Designing a minibinder against a BrnT family toxin

A phenylalanine on one helix of the target, a BrnT family toxin, is the most distinctive residue of this binding site. The site also includes aliphatic side chains on strands, a glycine-containing loop and several arginines. The binder is a helical protein of 64 residues. Every structure and every effect on binding described here is computed rather than measured.

Target sequence: MPEFEWDPEKDTANVAKHGVAFEFAKRIFEGPVLSWVDDRVDYGEVREISIGRVDGIVVLVVVHTDRDGRIRIISARPVSQKERQRYEASL

Starting binder: QSLKEKTEEFLKKIENGEYSNDEIDKKVQEFAEHMSPKERAEFYKKLMKALEKLAEKKEKKKKQ

At the start, the binder's helix 2 puts Asn21, Ile24 and Asp25 against target Ile57. Asn21 also hydrogen bonds to the backbone of target Asp55, Asp25 forms salt bridges with target Arg53 and Arg84, and binder Gln29 hydrogen bonds to Arg84. On helix 3, Ala41 rests on target His18, Tyr44 on Gly19 and Pro78, and Met48 on the phenylalanine, Phe24. Each trial mutates the working design, meaning the best binder so far, and is compared with it.

Trial 1, Ile24Val/Leu51Tyr, is computed to be strongly unfavorable. Ile24 originally lies against target Ile57, while Leu51 grazes Ile57 and Val58. The variant cannot be placed reliably on the target. Valine may lose packing, or tyrosine may crowd the strand, but neither is tested alone.

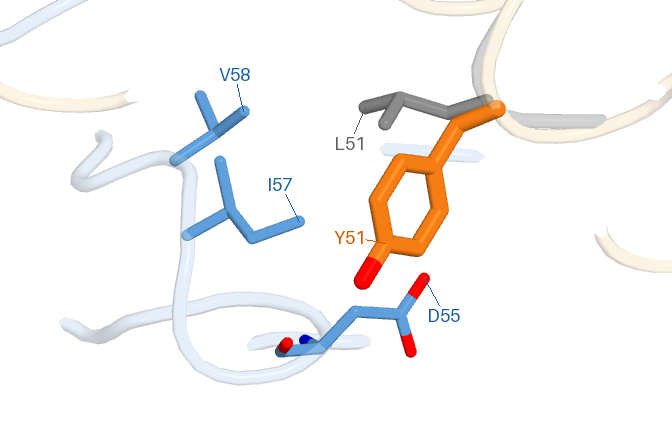
Leu51Tyr overlaid on the earlier pose, with the old side chain gray, the new one orange, and target Asp55, Ile57 and Val58 blue. Here and below, any dashes link polar atoms that lie close in one sampled model; the description keeps to bonds found in a majority of the models.

Trial 2 is Ala41Gly, and predicted binding is greatly reduced. Alanine sits against target His18, whereas glycine only brushes Gly19. Losing the methyl group probably removes a snug contact, and glycine's flexibility may also weaken the helix.

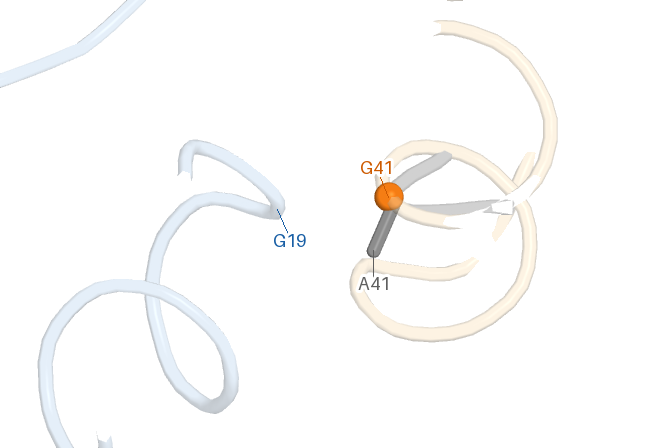
Ala41Gly beside target Gly19, with the old binder overlaid on the new pose.

In trial 3, Asn21Thr/Gln29Lys, the predicted effect is negative. Threonine loses the hydrogen bond to target Asp55 and most of the contact with Ile57. Lysine finds a hydrogen bond to target Gln81, but gives up the one to Arg84 and brings a positive charge near that arginine. Either mutation could account for the decline.

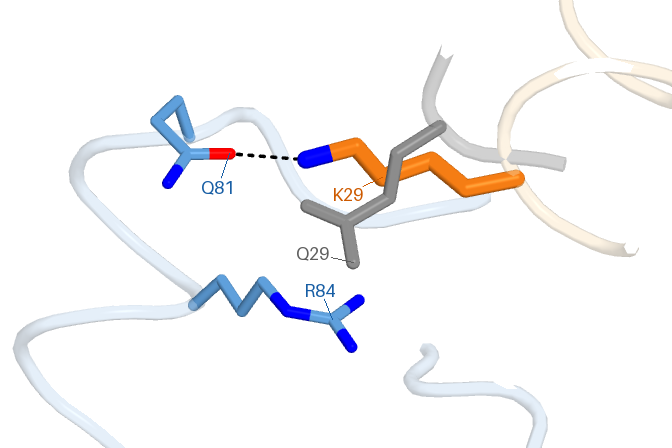
Gln29Lys with target Gln81 and Arg84.

Trial 4 introduces Asp25Trp/Lys45Tyr, with a large negative predicted effect. Tryptophan spreads over target Arg53, Ile57, Val59, Arg84 and Glu88, but the aspartate's salt bridges are gone, and binder Gln29 stops packing against Arg84. Tyr45 loses the lysine's light touch on target Val15 and Gly19. Broader contact seems a poor substitute for charge pairing, although the tyrosine may share the blame.

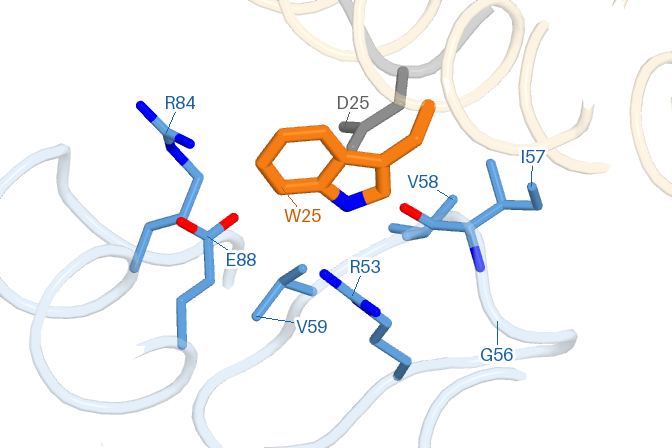
Asp25Trp among target Arg53, Ile57, Val59, Arg84 and Glu88.

With Gln29Ser/Lys45Arg in trial 5, predicted binding is reduced. Arg45 settles against target Val15 more fully than lysine does, but the short serine hardly reaches target Arg84 and makes no hydrogen bond to it. Both replacements of Gln29 so far lose that bond, which suggests it is useful.

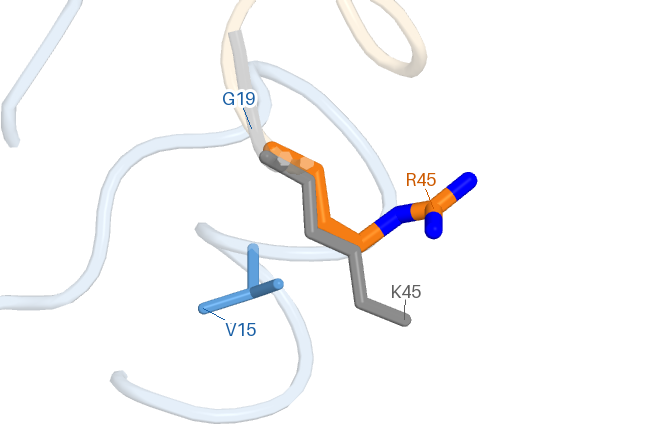
Lys45Arg with target Val15 and Gly19.

Trial 6, Ala41Asp/Leu51Phe, is computed to be highly unfavorable. No dependable pose emerges. Aspartate would put a charge where a methyl group meets target His18, which could be costly if it is shielded from water. The larger ring near target Ile57 and Val58 may also interfere.

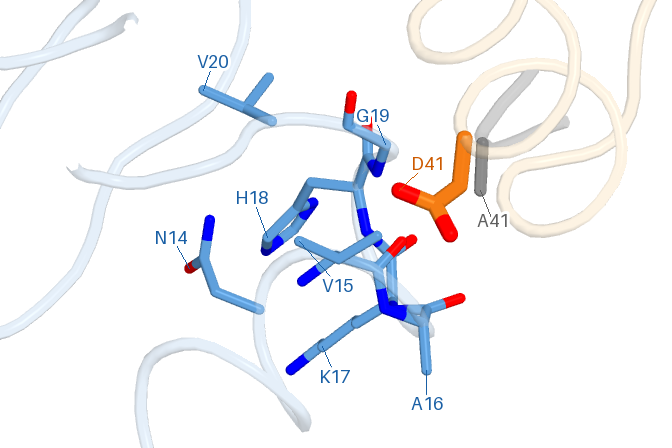
Ala41Asp overlaid on the earlier pose, beside target Asn14 through Val20.

Trial 7 makes Val28Thr/Arg40Thr, and predicted binding is improved. Neither position holds a steady contact with the target before or after, so the contacts do not explain the gain. Both threonines enter the working design.

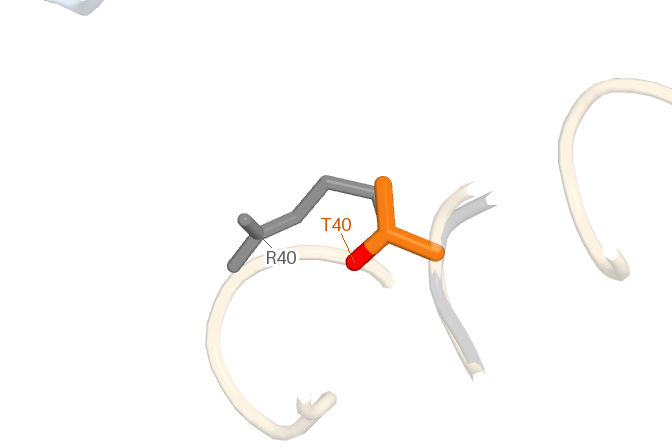
Arg40Thr, with no target residue close enough to be drawn.

For Asn21Tyr/Ala41Trp, trial 8, the predicted effect is strongly negative. Large rings replace the asparagine by target Asp55 and Ile57 and the alanine on His18, and the binder's placement becomes uncertain. Glycine, aspartate and tryptophan at position 41 have all accompanied large losses, suggesting a space suited to alanine, though only glycine is tested alone.

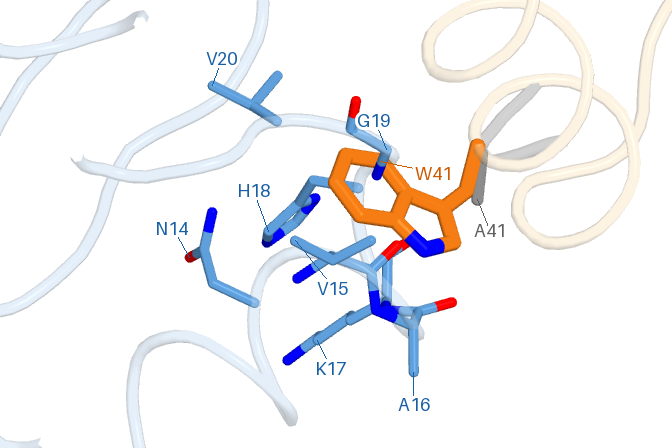
Ala41Trp overlaid on the earlier pose, beside target Asn14 through Val20.

Trial 9 is Met48Phe, and predicted binding is greatly improved. In the working design, methionine contacts target Phe24 and Val58. Phenylalanine keeps both and also reaches Val20, Val54 and Leu60, so its broad, rigid ring appears to fill this hydrophobic patch better. Elsewhere, binder Tyr44 gains contact with target Val58 and binder Glu52 with Phe24, while binder Asn21 loses its hydrogen bond to Asp55. Phe48 is carried forward.

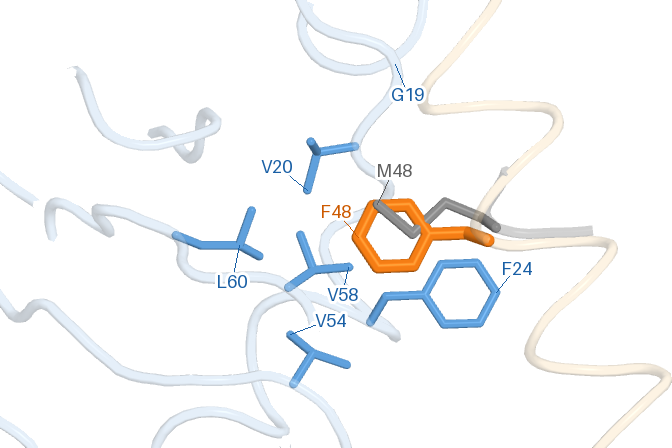
Met48Phe with target Gly19, Val20, Phe24, Val54, Val58 and Leu60.

Phe48Ala, in trial 10, is computed to be very unfavorable. Of the ring's partners, alanine retains only target Phe24. Binder Ala41 also comes off target His18, binder Glu52 leaves Phe24, and a backbone hydrogen bond between binder Lys45 and target Gly19 disappears. The ring therefore seems to help seat the whole helix.

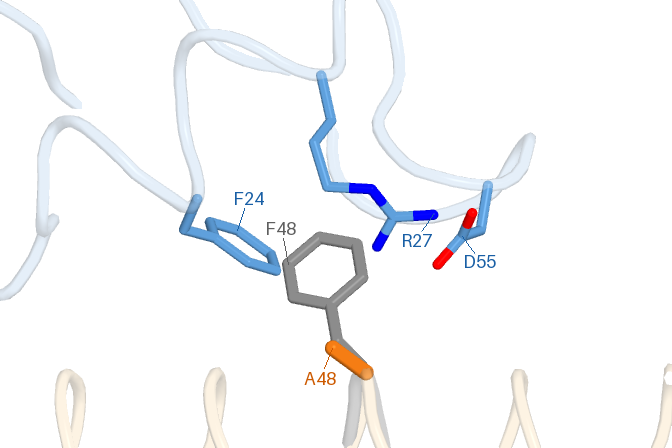
Phe48Ala with target Phe24, Arg27 and Asp55, the old binder overlaid on the new pose.

Trial 11, Glu30Gly/Glu52Asp, leaves predicted binding essentially unchanged. Position 30 has no lasting target contact in either form. Asp52 stays against target Phe24 and adds a salt bridge to Arg27. An exposed ion pair may be worth little in water, or the glycine may offset it by loosening its helix. Neither mutation is kept.

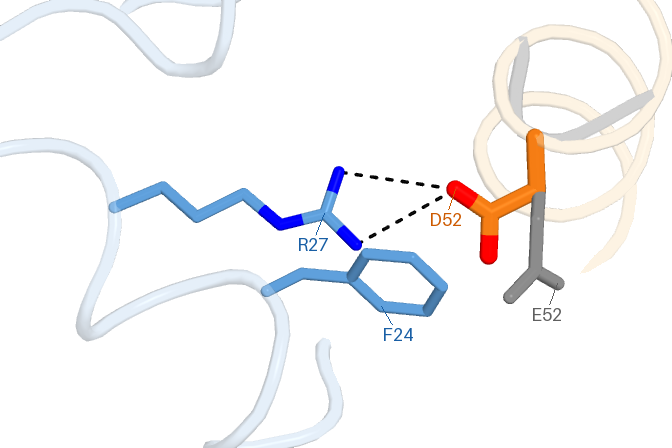
Glu52Asp with target Phe24 and Arg27.

In trial 12, Ala32Val/Glu52Asp, the predicted effect is about neutral. Asp52 again pairs with target Arg27, and binder Leu51 gains packing against Ile57, while position 32 makes no steady contact. The same result with a different companion mutation suggests that Asp52 offers little net benefit. The working design stays as it is.

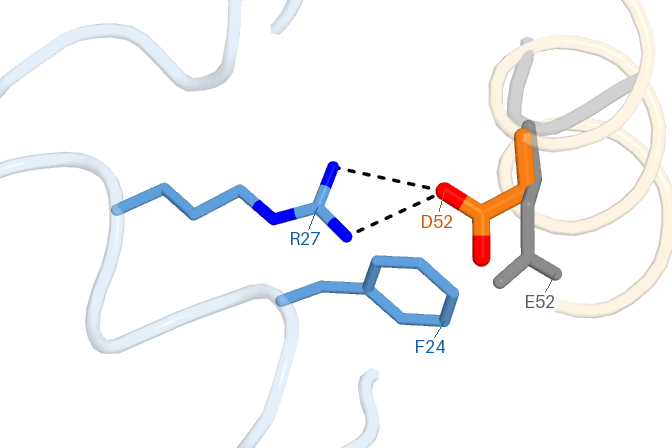
Glu52Asp beside target Phe24 and Arg27.

Trial 13 brings Asp25Glu/Tyr44Val, and predicted binding is sharply reduced. There is no trustworthy pose to inspect. Glutamate keeps the charge, but its extra length may spoil the fit to target Arg53 and Arg84. Valine is probably too small to cover target Gly19, Val58 and Pro78 as tyrosine does, and it is less suited to a helix.

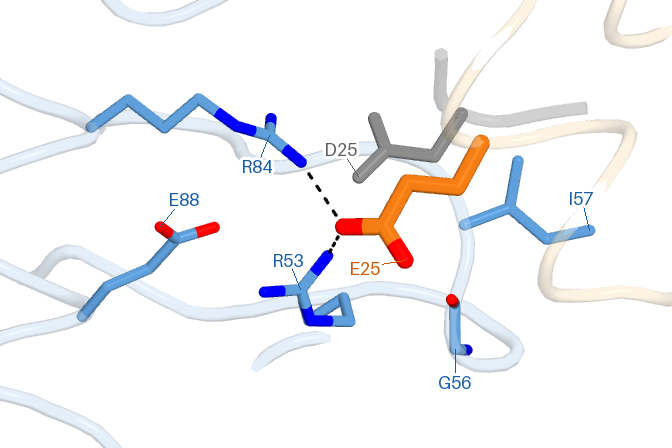
Asp25Glu with target Arg53, Gly56, Ile57, Arg84 and Glu88.

Tyr44Leu/Phe48Leu, trial 14, is computed to be strongly unfavorable. It removes both the ring over target Gly19, Val58 and Pro78 and the ring in the Phe24 patch, and the variant has no well-defined pose. Since leucine is also hydrophobic, size or flat shape probably matters at one or both positions.

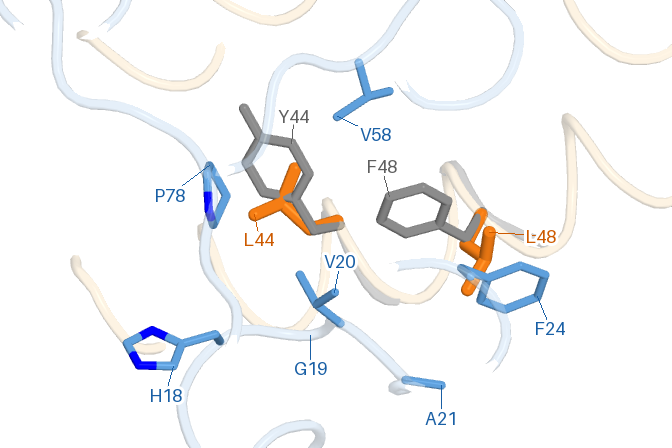
Tyr44Leu/Phe48Leu overlaid on the earlier pose, near target His18, Gly19, Val20, Phe24, Val58 and Pro78.

Trial 15 is Ala55Lys/Lys58Arg, and the predicted effect is positive. Binder Ala55 has no steady target contact, but lysine reaches target Asp55 to form a salt bridge, and binder Glu52 gains one with target Arg27. Like charges also approach each other, Lys55 near Arg27 and Glu52 near Asp55, so the attractions plausibly outweigh the repulsions. Binder position 58 makes no steady contact either way, though a contribution cannot be excluded. Both mutations join the working design.

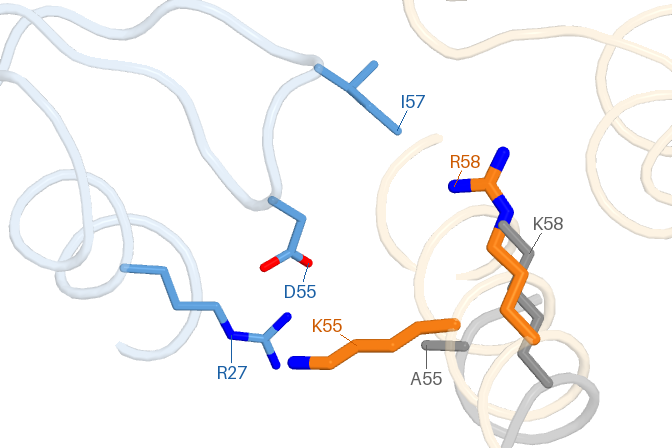
Ala55Lys/Lys58Arg with target Arg27, Asp55 and Ile57.

With Lys45Arg/Phe48Met in trial 16, predicted binding is reduced. Arginine lies against target Val15 and Gly19 but lacks the backbone hydrogen bond seen with lysine. Methionine reaches only target Phe24 and Val58. Binder Asn21 regains its hydrogen bond and Glu52 is no longer near target Asp55, but Glu52 also leaves Phe24, and binder Lys55 loses its salt bridge. Given trial 9, losing the ring is the likeliest cause.

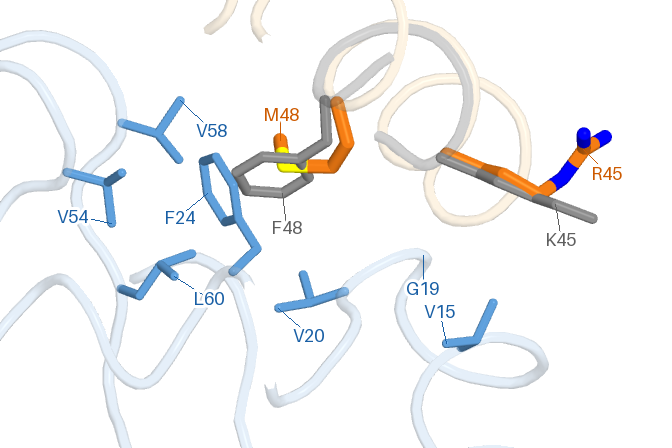
Lys45Arg/Phe48Met with target Val15, Gly19, Val20, Phe24, Val54, Val58 and Leu60.

The best design overall comes from trial 15 and carries Val28Thr/Arg40Thr/Met48Phe/Ala55Lys/Lys58Arg. Its predicted binding is greatly improved over the start, and its interface is modelled with confidence.

Final binder: QSLKEKTEEFLKKIENGEYSNDEIDKKTQEFAEHMSPKETAEFYKKLFKALEKLKEKREKKKKQ

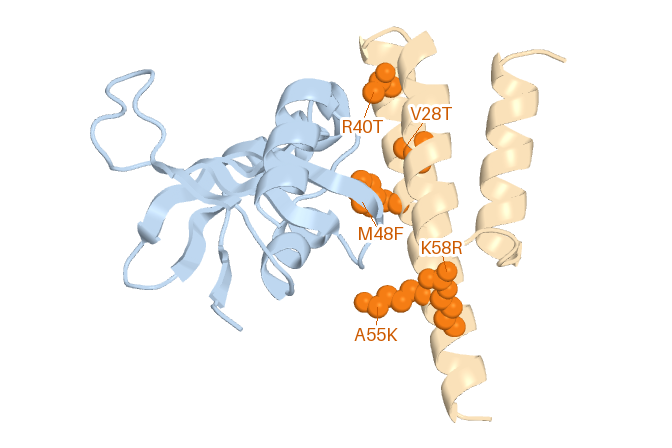
The final complex, with the target pale blue, the binder pale orange and the side chains that differ from the start as orange spheres.

The predictions favor a binder built around phenylalanine at position 48, covering target Val20, Phe24, Val54, Val58 and Leu60, with alanine at position 41 against target His18. Single mutations support both choices. Paired mutations suggest keeping Tyr44 over target Gly19, Val58 and Pro78, Asp25 with target Arg53 and Arg84, and Gln29 as a neutral hydrogen-bond partner for Arg84.

Around that core, the favored design rests Asn21 and Ile24 on target Ile57, sets Lys45 along target Val15 and Gly19, and pairs Glu52 and Lys55 with target Arg27 and Asp55, respectively. The predictions argue against shrinking binder position 48 or putting glycine at 41. With less certainty, they also disfavor bulk or charge at 41, aliphatic replacements at 44, larger side chains at 25, lysine or serine at 29, and aromatic rings at 51.